Designing a nanobody against a Novosphingobium HPt domain protein

The target was an HPt domain-containing protein from the bacterium Novosphingobium. Its binding site was mostly helical, with small and hydrophobic side chains lying beside charged ones and an acidic loop.

Target sequence: MSWSTVSDLEDKLAPLRQRFLERLRGNLPALLALREDLEDEIARMELIAAAHKIAGMAGTMGYPELGAAARMLEEGLVYRPGETTMSRADIDKLTDCIRALIGKD

Starting nanobody, numbered sequentially along the chain: QVQLQESGGGLVQAGGSLRLSCAGSGRFTSSLVVAWFRQAPGKEREFVSSINLRSGTTVYRDSVKGRFTIARDNAANAVYLQMNSLKPEDTAVYYCAAYNLLTGDTYWGQGTQVTVSS

The structures and binding effects described here may be plausible, but all were computed rather than measured.

In the starting model, the nanobody's framework residues F37 and F47 rested on target P29, and V33 in CDR1 met target A33 and L34. CDR2 faced the target's loop residues D37 and D40, while CDR3 reached from target G26 and N27 across to E46 and K53. Each mutant was built on the current lead, the best design so far, and compared with it.

The first mutant, L102->I with G104->R in CDR3, ranked lower. Binder L102 had leaned on target E46 and hydrogen-bonded through its backbone to target K53, which binder G104 only grazed. The mutant had no reliable pose, though an arginine beside that lysine may have brought like charges together.

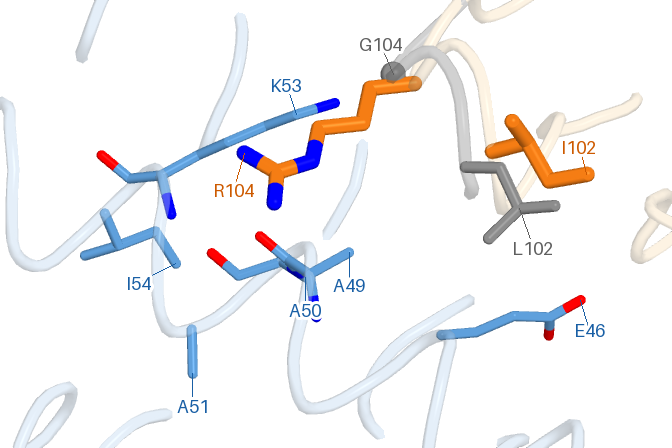
G104->R and L102->I overlaid on the earlier pose near target E46 and K53, with old side chains gray, new ones orange and target residues blue. In every panel, a dashed line is a polar contact in that particular model; only those that persist from model to model count as bonds in the text.

N52->W and T57->K in CDR2 were predicted to impair binding. Both original side chains had hydrogen-bonded to target D37. The new complex was uncertain, but compact polar groups probably fitted around that carboxylate more easily than an indole and a long lysine.

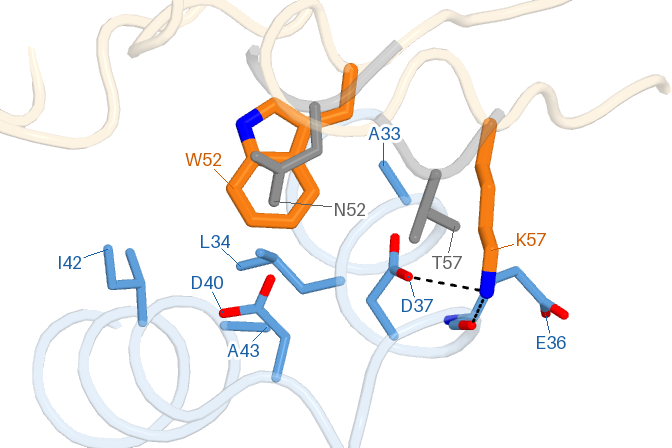
N52->W and T57->K near target E36, D37 and D40.

With V33->F and S55->N, predicted affinity decreased. Binder V33 had sat against target A33 and L34, and binder S55 had hydrogen-bonded to target D37. Both replacements added bulk, but without a dependable model, crowding remained a guess.

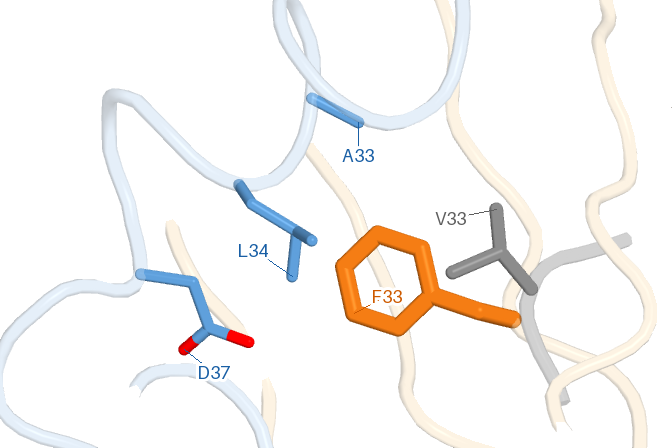
V33->F beside target A33, L34 and D37.

The CDR2 mutant N52->S, R54->S and S55->G ranked lower. The old residues had supplied hydrogen bonds to target D37 and, through R54, a salt bridge to target D40 and packing against I42. No clear pose emerged; the shorter, neutral side chains may have left the acidic loop without partners.

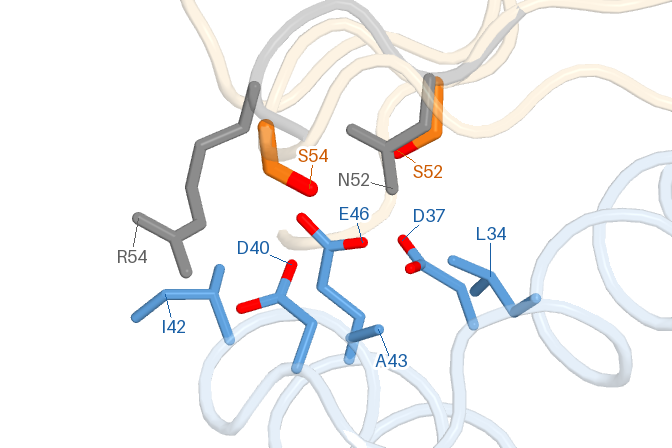
R54->S and N52->S overlaid on the earlier pose near target D37, D40 and I42.

Combining S50->G, S55->A and T57->Y was predicted to diminish binding. Binder S50 had only brushed target A33, whereas the hydroxyls of S55 and T57 had bonded to target D37. The mutant could not be placed reliably. Alanine has no hydroxyl and tyrosine holds its own much farther out, so those bonds were plausible casualties.

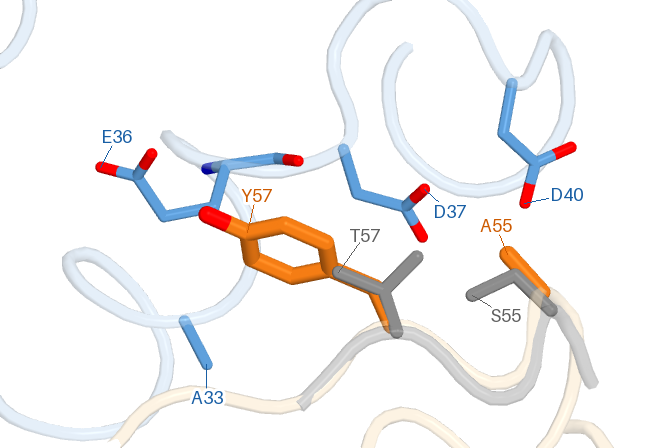
T57->Y and S55->A overlaid on the earlier pose near target E36 and D37.

For S31->N with T57->Y, predicted affinity was lower. Binder S31 in CDR1 had scarcely reached target E46, so disturbing the threonine's hydrogen bond and packing at target D37 seemed the likelier cause. There was no trustworthy pose to check this against.

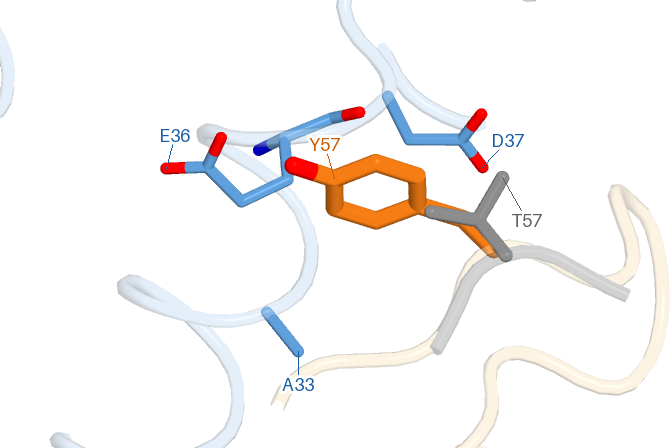
T57->Y overlaid on the earlier pose beside target A33, E36 and D37.

S30->N with L102->V ranked higher and became the current lead. Binder position 30 in CDR1 made no lasting target contact before or after, and V102 kept the leucine's packing on target E46 and its backbone bond to K53. Elsewhere, binder Y99 lost its hydrogen bond to the backbone of target G26, and binder L101 came away from target L34. These contacts did not explain the gain.

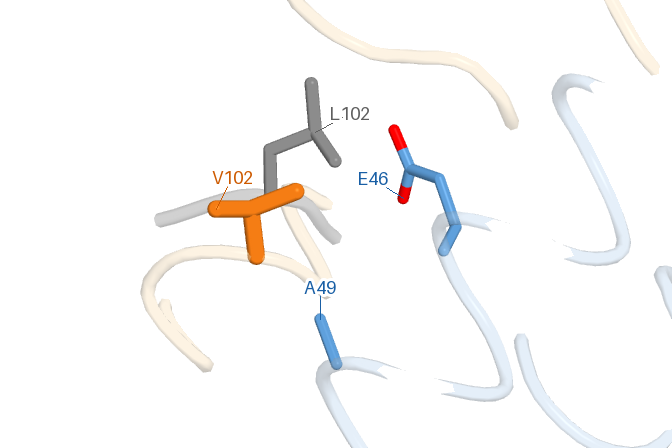
L102->V beside target E46 and A49.

L32->I, T57->L and Y99->F together were predicted to impair binding severely. Binder L32 in CDR1 had nestled among target L34, I42, A43 and E46. Binder T57 had bonded to target D37, and binder Y99 had covered target P29 and A30. The mutant's pose was unresolved, so altered shape and missing hydroxyls were both possible causes.

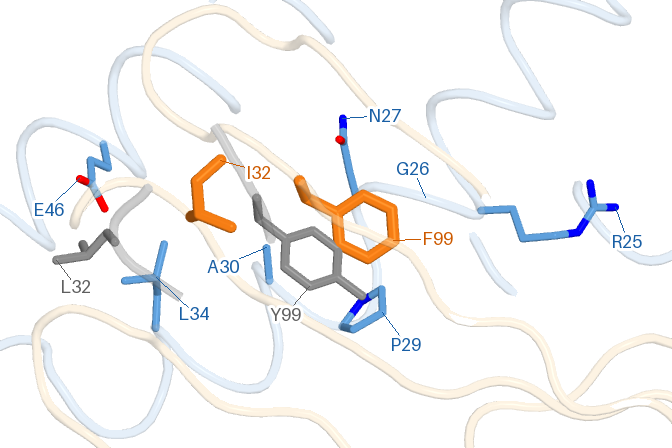
Y99->F and L32->I near target P29, A30, L34 and E46.

With V34->I, N52->R and D105->E, predicted affinity increased greatly, and all three mutations passed into the current lead. Binder N52 had contacted only target D37, whereas R52 formed salt bridges with target D37, D40 and E46 and lay against L34 and A43. Binder position 34 stayed out of steady contact, and E105 gave up the salt bridge D105 had made with target R23.

The pose also shifted, bringing binder V33 and A35 onto target P29 and binder F37 onto target R25, while binder L32 left target L34, I42 and E46. Arginine's long stem and broad positive tip seemed well suited to the acidic cluster, although no mutant isolated its contribution.

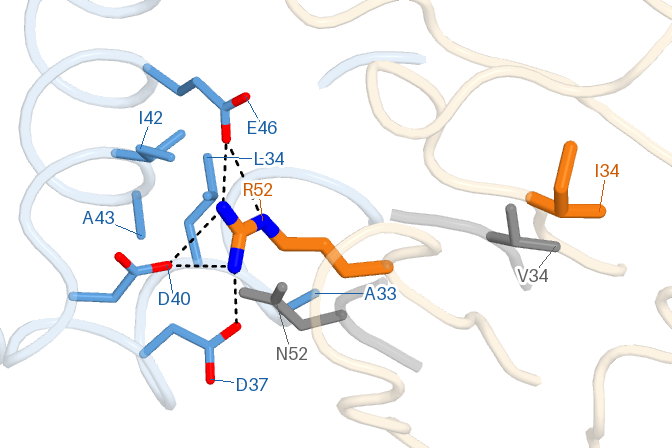
N52->R and V34->I with target L34, D37, D40, A43 and E46.

The mutant carrying R52->Y and R54->I ranked far lower. Gone were the salt bridges of R52 and the one from binder R54 to target E46. The nanobody took a different pose, with Y52 hydrogen-bonding to target E41 and R44, and I54 just skimming target V78 and Y79. This suggested that positive charge in CDR2 had helped hold it at the original site.

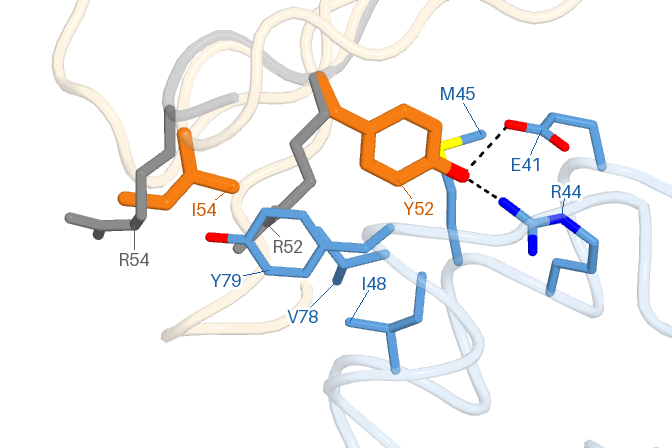
R52->Y and R54->I near target E41, R44, V78 and Y79, with the old binder overlaid on the new pose.

Predicted affinity was much lower after R52->S, L101->I and T103->R. Binder S52 offered a hydrogen bond to target D37 in place of the salt bridges. Binder I101 held target E46 but not L34, and position 103 still hardly met target K53. Binder L32 regained its earlier packing, while F37 and R45 lost contacts with target R25. Losing the arginine's charge network was a likely contributor.

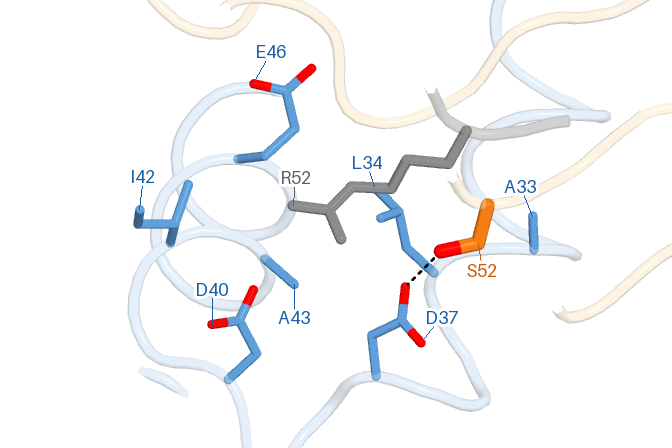
R52->S among target D37, D40 and E46.

Y99->R and L101->Y in CDR3 were predicted to diminish binding sharply. Binder Y99 had lain over target G26, N27 and A30, hydrogen-bonding to N27, and binder L101 had touched target L34 and E46. No credible pose remained. A flexible, charged arginine may have been a poor substitute for a ring on this patch of small residues.

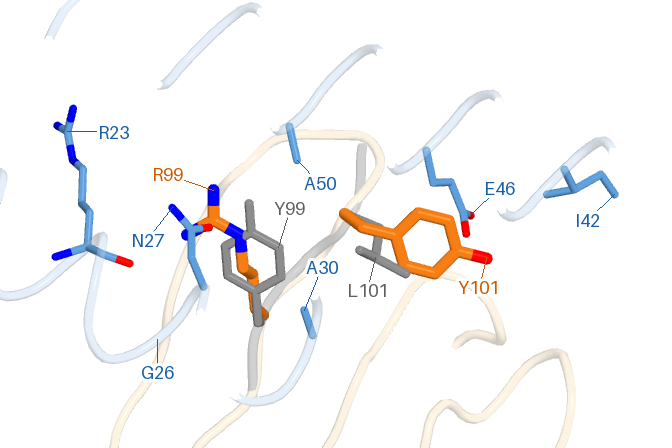
Y99->R and L101->Y overlaid on the earlier pose near target G26, N27, A30 and E46.

V33->F with S55->T ranked far lower. Binder T55 kept the hydrogen bond to target D37 and added packing there. Binder F33 reached target A30, A33 and L34 but lacked the valine's contact with P29, and binder F37 lost target R25. The larger ring may have unsettled the fit along this helix.

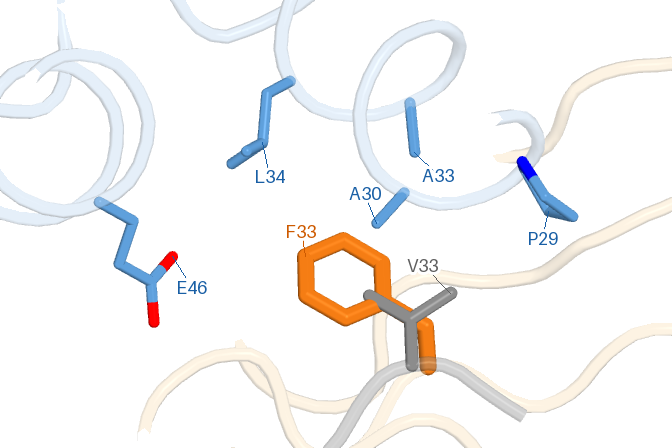
V33->F against target P29, A30, A33 and L34.

Pairing Y99->R with G104->R decreased predicted affinity steeply. The mutations removed the ring covering target G26, N27 and A30 and replaced a glycine lying close to target K53. The new contacts were uncertain, but repulsion from target R23 and K53 was one possibility.

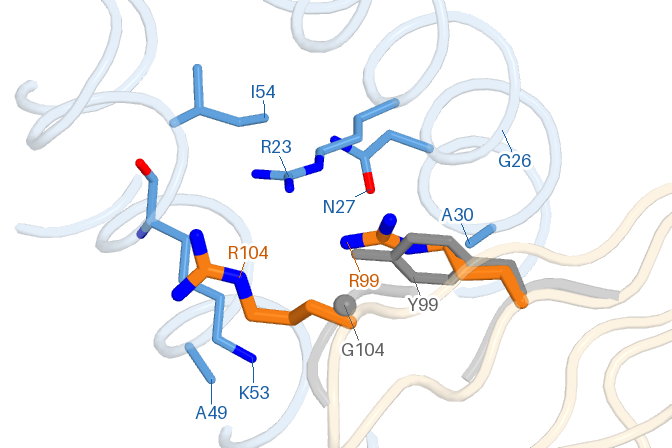
Y99->R and G104->R overlaid on the earlier pose near target R23, N27 and K53.

R52->F with Y99->K was predicted to impair binding greatly. The mutant had no convincing pose, but its chemistry looked reversed: a nonpolar ring where arginine had paired with target D37, D40 and E46, and a charge where tyrosine had covered neutral residues.

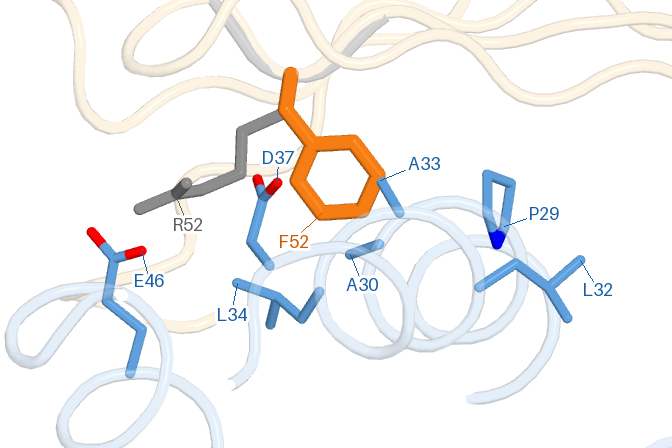
R52->F overlaid on the earlier pose near target L34, D37 and E46.

For R54->K with Y99->F, predicted affinity was far lower. Binder K54 still touched target I42 but lacked the salt bridge to E46. Binder F99 lay on target G26 and P29, no longer meeting N27 or A30, and binder S50 lost its hydrogen bond and packing at target P29. Keeping a charge and a ring was apparently not enough, perhaps because the arginine's reach or the tyrosine's hydroxyl mattered.

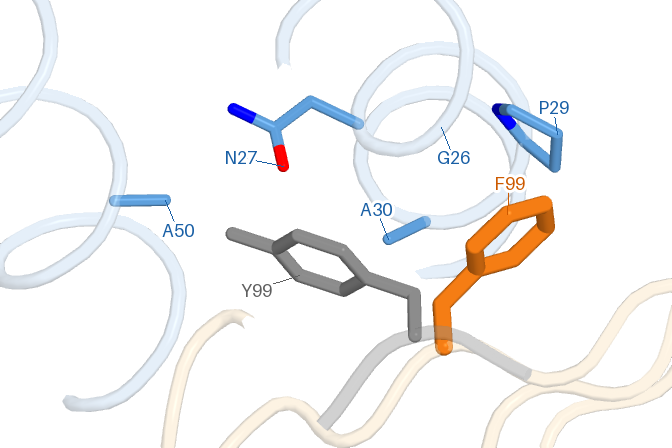
Y99->F beside target G26, N27, P29 and A30.

L101->F and G104->S were predicted to boost binding, and both joined the current lead. Binder F101 kept the leucine's contacts with target L34 and E46 and extended to A30. Binder S104 hydrogen-bonded to and rested against target K53, which glycine had only grazed. Either addition may have outweighed the loss of the hydrogen bond between binder Y99 and target N27.

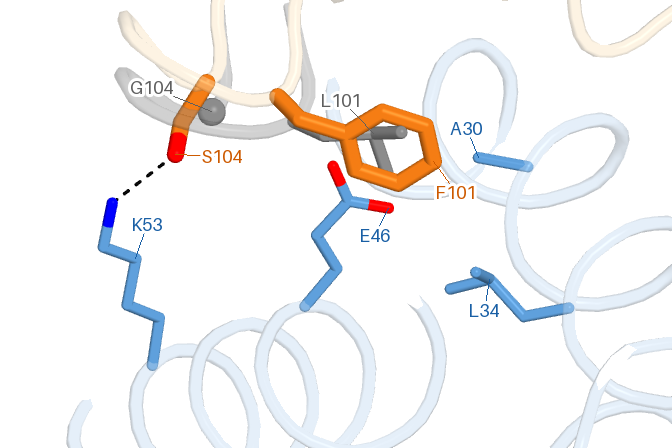
L101->F and G104->S with target A30, L34, E46 and K53.

That mutant was the best design overall. Carrying S30->N, V34->I, N52->R, L101->F, L102->V, G104->S and D105->E, it ranked far higher than the start, and its interface was predicted with confidence.

Final sequence: QVQLQESGGGLVQAGGSLRLSCAGSGRFTNSLVIAWFRQAPGKEREFVSSIRLRSGTTVYRDSVKGRFTIARDNAANAVYLQMNSLKPEDTAVYYCAAYNFVTSETYWGQGTQVTVSS

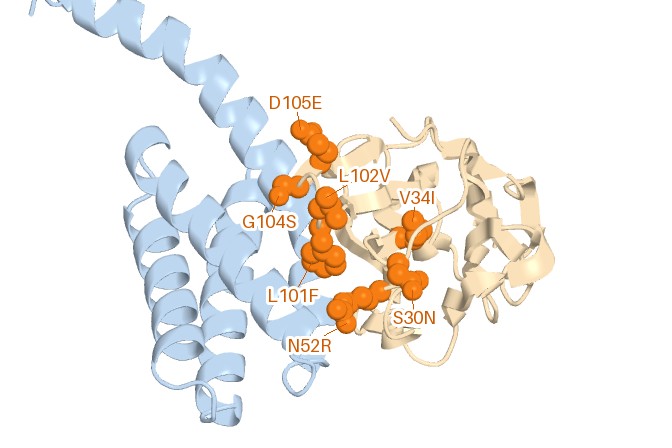
The final complex, with the target pale blue, the binder pale orange and side chains that differ from the start as orange spheres.

Because the mutations always came in groups, the preferences of single positions remained inferences. Opposite target D37, D40 and E46, the predictions favored arginine at binder position 52, supported by the small hydroxyl residues S55 and T57 at target D37 and by binder R54 against target I42. Along the adjoining helix they favored close packing, with binder V33, A35, F37, F47 and S50 around target P29, and framework F37, R45 and W108 against target R25. In CDR3, they favored tyrosine at 99 over target N27 and A30, and phenylalanine at 101 over target A30, L34 and E46 together with serine at 104 beside target K53.

The predictions disfavored mutants that replaced either CDR2 arginine or binder Y99, swapped out S55 or T57, put phenylalanine at binder position 33, or added positive charge to CDR3. On this target they favored positive charge at the acidic cluster, with well-fitted neutral side chains over the helix beside it.